The starting design is a nanobody that sits against a mostly helical face of its target, a bacterial stress-response A/B barrel domain-containing protein. All structures and binding effects described here are computed, not measured.

Target sequence: MTKHYGMFQFKEGVTEEEITLCFVTMKAMVGKIPGLLNMEYGPYDSTEGLNDGYTHGFIMDFESPEAREAYLPHPIHEEVKALVVPKLERVVVFDFNI

Starting nanobody: EVQLVESGGGLVQPGGSLTLSCAASGFTVSKYLMAWYRQAPGKKRELVAGITPIGLLAYMDSVKGRFTISRDNAKNSVYLQMNSLRAEDTAVYYCARGSLSWDDPDGQDHWGQGTLVTVSS

Modelled complex:
């Protein structure tokens, strides 16, 4: 199983409604892209403060590294990326196998 | 110029159904991320469902399996079919055009006036 883990910092002025629409649209890819098994997301909520200014995180489960590689150019992923990325100030992604 | 007109709200008993319509003018609905939101008295406006240009359907967990978003390109309209209605679905429902980008001149957020749905025995 491959974990596709990321964190977002949204641009100033992006509303809560827009943020929710971004993540719910991303989660809708589950079951539509082969090998994308699950996605969870949420806002940073720790008092530890080690988030480096990132405000939200997500984690996706892929059945294999090959499924993750096929996801990257998938037309559904490209559409969702075009809707979400313009709202981001920064993003970091960290992929790993289990 | 850009206009969104919601209709189809009303009073319905628990377990009932309603179809909401959103007639759009001034733009082509199939080129935008279109969404339904709702706002109950004293609560934040919340997302209900969305449809992307390619036809990806997105739903909040609270309505998944009960509500269906759809689009009729010939009528330039978006619909929300609401089944198995509950008291907690009582709200004003808004059709919205989501921006393609926050800096896109054609992607400016637009909201309709809303249509009231009341679920009550």
């Amino acid at each position: 199983m491959t974990k596709h883990y990321g964190m977002f910092q949204f641009k100033e002025g992006v509303t809560e409604e827009e943020i929710t629409l971004c993540f719910v649209t991303m989660k809708a890819m589950v079951g539509k892209i082969p090998g994308l098994l699950n996605m969870e997301y949420g806002p940073y909520d720790s008092t530890e403060g080690l988030n480096d200014g990132y405000t939200h995180g997500f984690i996706m489960d892929f059945e294999s590294p090959e499924a993750r590689e096929a996801y990257l150019p998938h037309p559904i992923h490209e559409e969702v990326k075009a809707l979400v990325v313009p709202k981001l100030e920064r993003v970091v992604v960290f992929d790993f196998n289990i | 110029e850009v206009q969104l007109v919601e209709s189809g709200g009303g009073l319905v008993q628990p377990g009932g159904s309603l179809t909401l319509s959103c007639a759009a003018s001034g733009f082509t609905v199939s080129k935008y991320l279109m969404a339904w939101y709702r706002q109950a008295p004293g609560k934040k406006r919340e997302l209900v469902a969305g449809i992307t240009p390619i036809g990806l359907l997105a739903y909040m967990d609270s309505v998944k399996g009960r509500f269906t978003i759809s689009r009729d390109n010939a009528k330039n309209s978006v619909y929300l079919q609401m089944n198995s209605l509950r008291a907690e679905d009582t709200a004003v429902y808004y059709c919205a055009r989501g921006s393609l980008s926050w800096d896109d001149p054609d992607g400016q957020d637009h909201w309709g006036q809303g249509t009231l749905v009341t679920v009550s025995s």

Residues are numbered sequentially along each chain, not by an antibody scheme. The binder's framework residues Y37, L47 and M60 lie along the target helix carrying E17, T20, L21 and V24. In CDR1, L33 bridges target L21 and L83. CDR2 hydrogen-bonds to target E79 and covers target V24, A28 and I76, while CDR3 reaches target E18, L83, P86 and K87.

## Step 1: G98→Y

The binder's G98, in CDR3, has no side chain and makes no steady contact with the target. Set against the starting design, the G98→Y variant is predicted to outperform it. The tyrosine rests on target L21, so its ring probably covers hydrophobic surface that glycine leaves open. The replacement is carried forward.

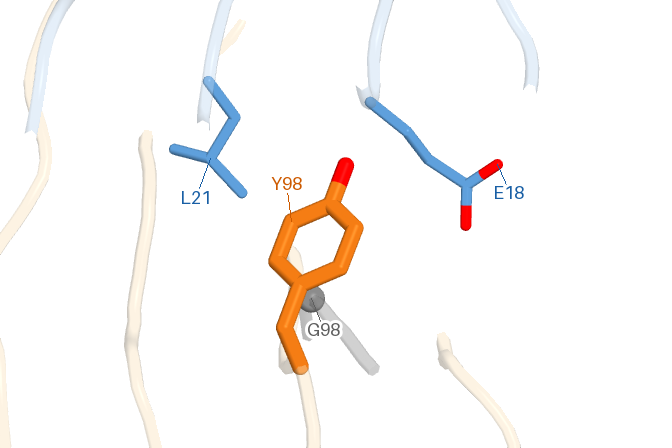
G98→Y beside target E18 and L21, with the old residue in gray, the new one in orange and the target's residues in blue. Only one of the repeated predictions is pictured each time, with dashes for its possible hydrogen bonds; the text counts only contacts that most of the models share.

## Step 2: I54→M and D104→P

In CDR2, I54 touches target P75 and E79 and makes a backbone hydrogen bond to the latter; D104, in CDR3, has no steady partner on the target. Versus the best design so far, the double variant is predicted to be the stronger binder.

M54 keeps those contacts and adds target I76, while the binder's S101 gains a backbone hydrogen bond with target A82. P104 makes no steady contact. Methionine's reach may help, or proline may stiffen CDR3, but their effects cannot be separated. Both are kept.

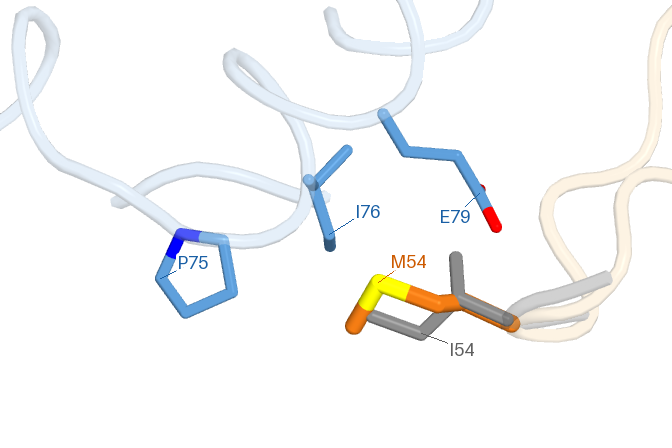
I54→M with target P75, I76 and E79.

## Step 3: T52→P and P53→Y

These CDR2 neighbors both lean on target E79, and T52 also hydrogen-bonds to it. Together, T52→P and P53→Y greatly weaken predicted binding. The variant cannot be placed reliably on the target, so there are no new contacts to read. Removing the threonine hydroxyl and shifting a proline along the loop may disrupt its fit. Neither replacement is kept.

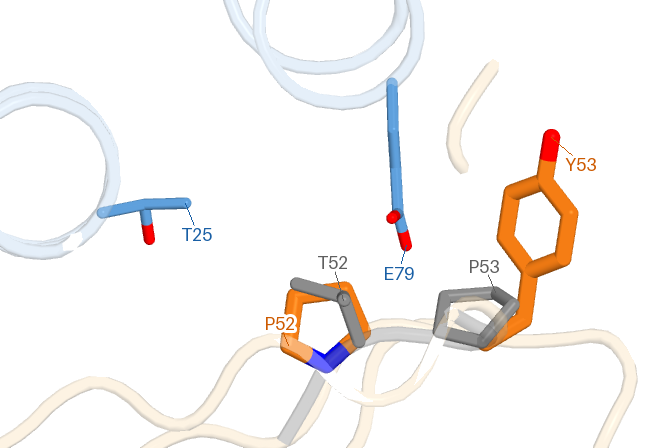
T52→P and P53→Y with target T25 and E79.

## Step 4: M54→W

The binder's M54 lies against target P75, I76 and E79, with its backbone bonded to E79. When M54→W is introduced, the modelled complex is weaker. Tryptophan touches only target E79, and the backbone bond is gone. The broad, rigid ring probably cannot settle where a flexible chain does. M54 stays.

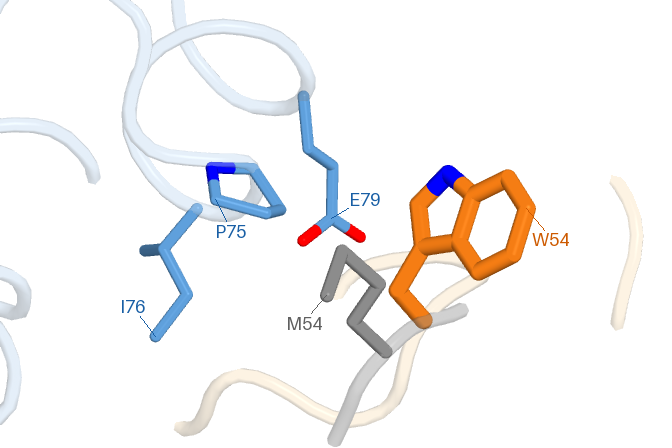
M54→W with target P75, I76 and E79.

## Step 5: L56→G and A58→I

In CDR2, L56 covers target A28, M29, K32 and I76, and A58 meets target V24. The computed result for this pair of replacements is far weaker binding. No dependable bound arrangement emerges. Glycine may strip away a hydrophobic anchor, isoleucine may crowd a spot suited to a methyl group, or both. The pair is dropped.

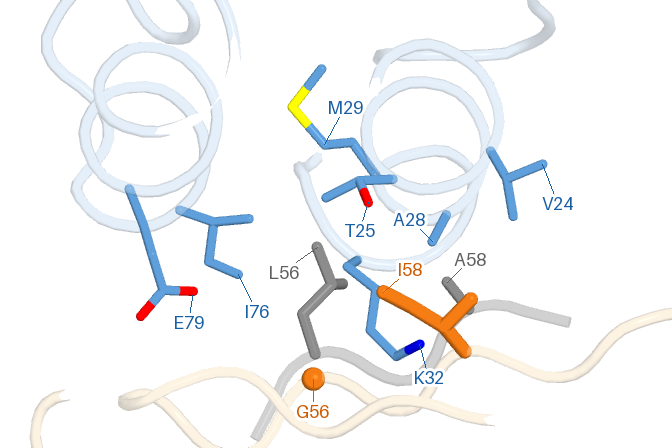
L56→G and A58→I amid target residues including V24, A28, M29, K32 and I76.

## Step 6: L100→P

The binder's L100, in CDR3, touches target A82 and L83. With L100→P, the nanobody is predicted to outperform the best design so far.

Proline holds on to target L83 alone, and the interface resettles. The binder's A35 meets target L21, its Y37 hydrogen-bonds to the backbone of target E17, and its T52 reaches target L83. Some contacts go, including the binder's S101 backbone bond and the one between its M54 and target I76. Proline restricts the backbone and may favor a loop shape that seats the binder better. It is carried forward.

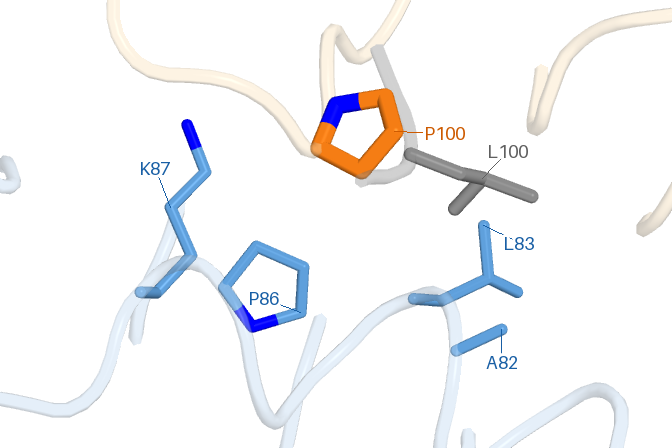
L100→P near target A82, L83, P86 and K87, with the old binder laid onto the new pose.

## Step 7: S99→P and W102→Y

At this stage the binder's S99 makes a backbone hydrogen bond to target K87, and its W102 lies on the target loop of E12, G13 and V14. Versus the best design so far, the double variant is expected to be a much weaker binder. Neither new residue makes a steady contact, and the binder's Y98 loses target C22. Two consecutive prolines may distort CDR3, though this step alone cannot assign the blame. Both replacements are discarded.

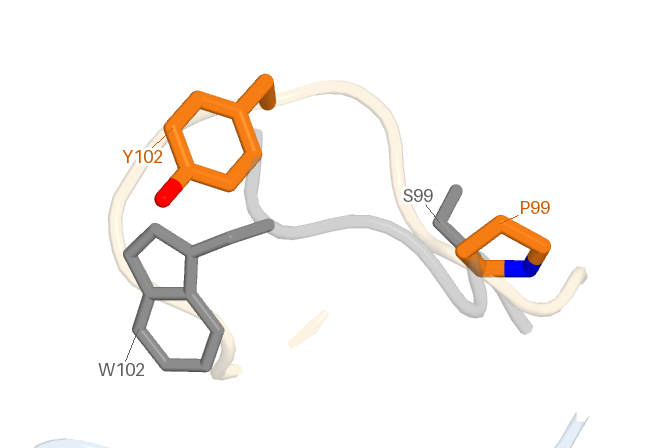
S99→P and W102→Y, with the old binder laid onto the new pose and no target residue close enough to draw.

## Step 8: A35→G and L57→N

The binder's A35 touches target L21, whereas its L57 only grazes target A28. Making both replacements weakens predicted binding. G35 has no steady contact, N57 remains marginal, and the binder's L56 slips off target I76. The missing methyl group is a plausible cause, but asparagine could also unsettle CDR2. Neither is kept.

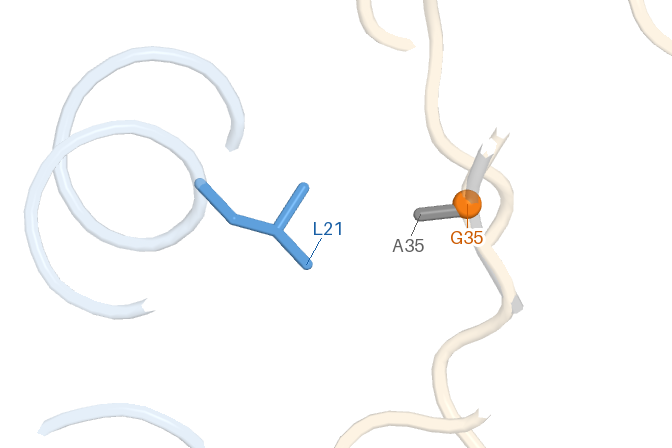
A35→G beside target L21.

## Step 9: Y59→I

Y59, in the binder's CDR2, only brushes target V24. When Y59→I is introduced, the modelled complex is about as tight as before. Isoleucine is equally peripheral, which probably explains the tolerance; its neighbors' new contacts with target V24 and T25 bring no clear benefit. Y59 stays.

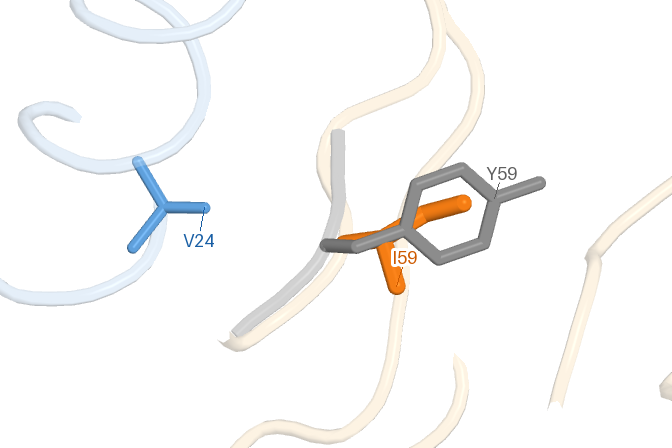
Y59→I beside target V24.

## Step 10: W102→Y

Now the binder's W102, resting on target E12, G13 and V14, is replaced alone. Computed binding for W102→Y is essentially unaltered. Tyrosine leaves that loop and just skims target K87, so the loop contacts appear dispensable. This points to S99→P, alone or in combination, as the trouble in step 7. W102 is retained.

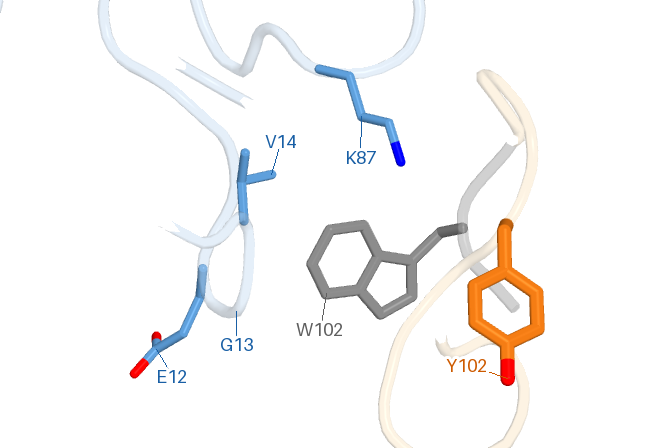
W102→Y with target E12, G13, V14 and K87.

## Step 11: M54→L

The binder's M54 currently touches target P75 and E79 and keeps its backbone bond to E79. The M54→L variant is predicted to roughly match the best design so far. Leucine gives up target P75 but preserves both interactions with target E79. Since tryptophan loses the backbone bond, a side chain that leaves room for it may be what matters. M54 stays.

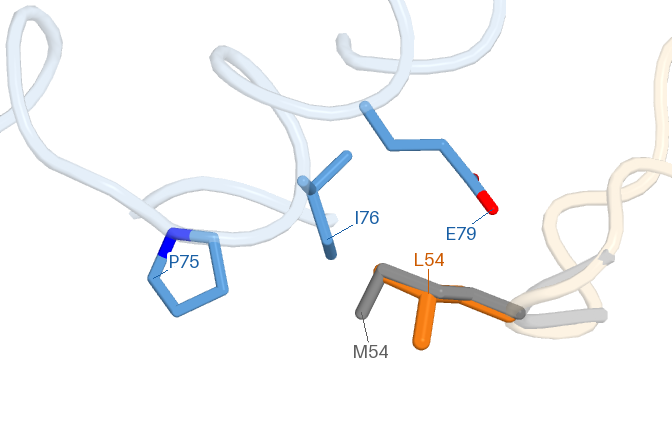
M54→L with target P75, I76 and E79.

## Step 12: Y98→F

By now the binder's Y98 nestles among target E18, L21, C22, L83 and K87, and hydrogen-bonds to the backbone of L83. Versus the best design so far, Y98→F is predicted to give about as good a binder. Phenylalanine loses the bond and the contact with target L83 but keeps the other partners. The ring, more than the hydroxyl, therefore seems to supply the benefit of step 1. Y98 stays.

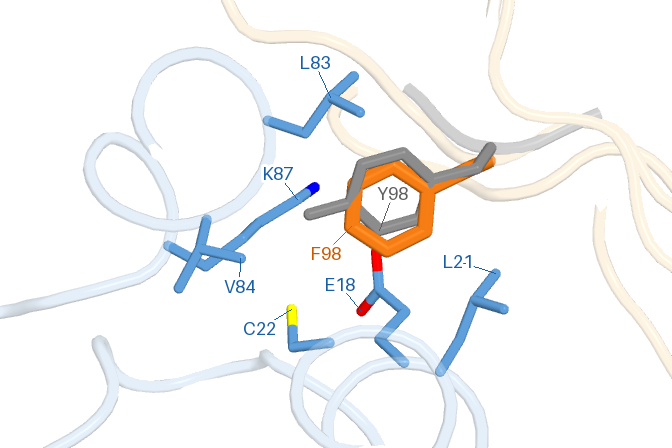
Y98→F among target E18, L21, C22, L83, V84 and K87.

## Step 13: P53→Y and W102→L

The binder's P53 scarcely reaches target E79, while its W102 lies on target E12, G13 and V14. This pair of replacements sharply weakens predicted binding.

Y53 gains packing and a backbone bond with target E79, and L102 meets target K87. However, the contacts that the binder's A35, Y37 and T52 acquire in step 6 all disappear. Proline may be shaping CDR2, or position 102 may prefer an aromatic ring. The pair is dropped.

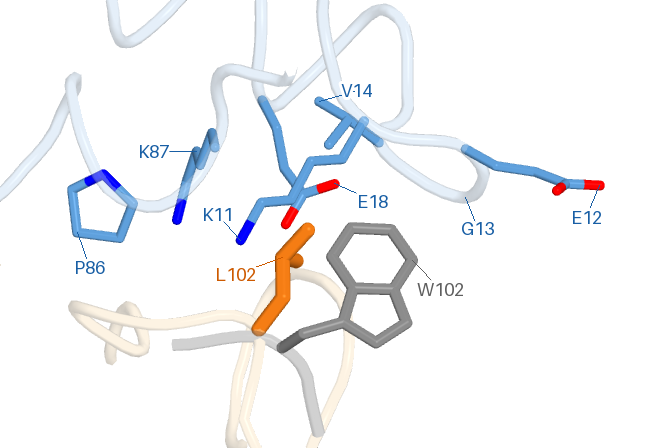
W102→L with target residues including E12, G13, V14, P86 and K87.

## Step 14: L33→Y

In CDR1, L33 spans target L21 and L83. When L33→Y is introduced, the modelled complex is weaker. Tyrosine keeps both partners and adds a hydrogen bond to target T25, but the binder's A35 loses target L21 and its Y37 comes away from target E17. The larger side chain probably props the surfaces apart, costing more than the new bond returns. L33 stays.

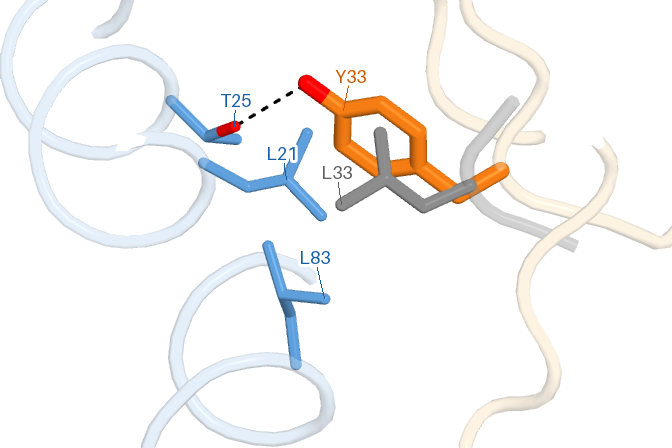
L33→Y with target L21, T25 and L83.

## Step 15: T52→L and P53→K

The binder's T52 hydrogen-bonds to target E79 and touches target L83; its P53 sits at the fringe of E79. Computed binding with both replacements is far weaker.

L52 meets target T25 and E79 without the hydrogen bond. K53 contacts target E79 and bonds to it through the backbone, with no salt bridge. The binder's A35 and Y37 again lose their hold. Every variant lacking P53 fares badly, but each carries a second replacement, so the proline's role remains an inference. Neither change is kept.

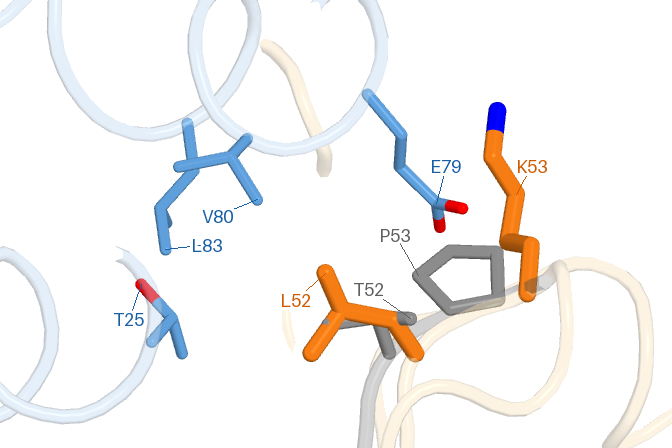
T52→L and P53→K with target T25, E79, V80 and L83.

## Step 16: P100→Y

The binder's P100 rests on target L83. The P100→Y variant is predicted to underperform the best design so far. Tyrosine spreads over target E79, A82 and L83, yet the step 6 gains at binder A35, Y37 and T52 vanish. Leucine also trails proline here, suggesting that loop shape matters more than side-chain reach. P100 stays.

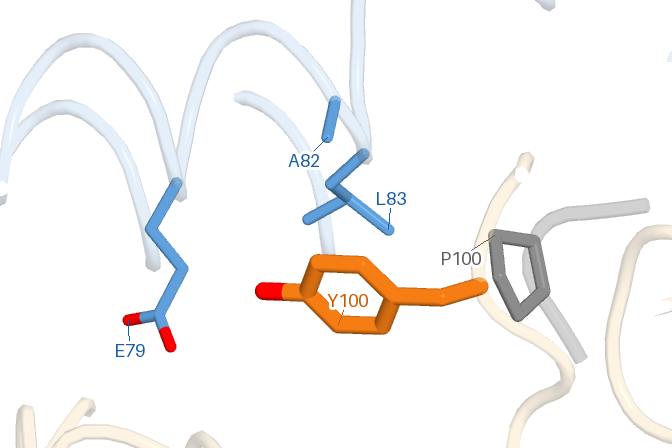
P100→Y near target E79, A82 and L83, with the old binder laid onto the new pose.

## Step 17: L56→Q

The binder's L56 lies across target A28, K32 and I76. Versus the best design so far, the L56→Q variant is expected to be the weaker binder. Glutamine retains only target I76, probably because its polar amide is a poor partner for this largely nonpolar patch. L56 stays.

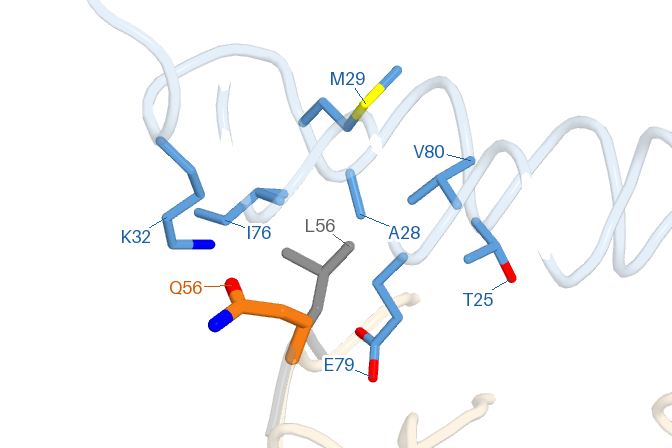
L56→Q amid target residues including A28, M29, K32 and I76.

## The resulting design

The best design overall comes from step 6 and carries I54→M, G98→Y, L100→P and D104→P. It is predicted to bind far better than the start, and its interface is modelled with confidence.

Final nanobody: EVQLVESGGGLVQPGGSLTLSCAASGFTVSKYLMAWYRQAPGKKRELVAGITPMGLLAYMDSVKGRFTISRDNAKNSVYLQMNSLRAEDTAVYYCARYSPSWDPPDGQDHWGQGTLVTVSS

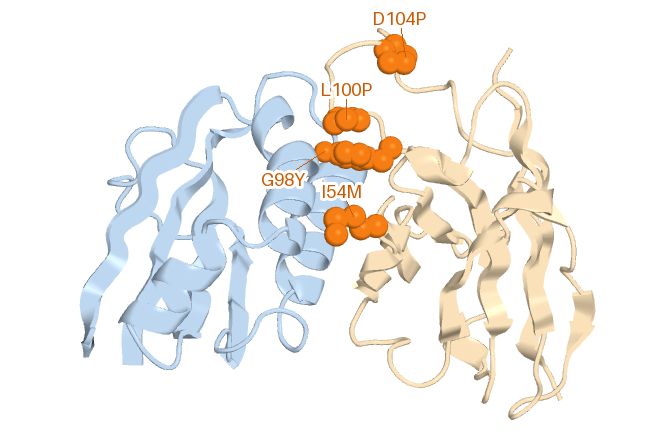
The whole final complex, with the target in pale blue, the binder in pale orange and the side chains that differ from the start as orange spheres.

## What this target wants

The predictions favor a binder that closely covers target L21 and L83. That means an aromatic ring at binder position 98, either tyrosine or phenylalanine, with leucine at 33 and proline at 100. Alanine at 35 is probably worth keeping. The framework extends the interface, with binder Y37 and W111 on target E17, binder L47 along the same helix, and a salt bridge from binder K44 to target E16, though these positions are untested.

In CDR2, the predictions favor hydrophobic leucine at 56 and methionine or leucine at 54, with the backbone bond to target E79 intact. The binder's T52 and P53 are best left together, and its S99 should be spared proline. Binder position 59 tolerates isoleucine, and 102 tolerates tyrosine.

The replacements to avoid are bulky aromatics at binder positions 33, 54 and 100, and polar glutamine at 56. An added local contact does not ensure tighter predicted binding, especially when the rest of the binder loses its hold on the target helices.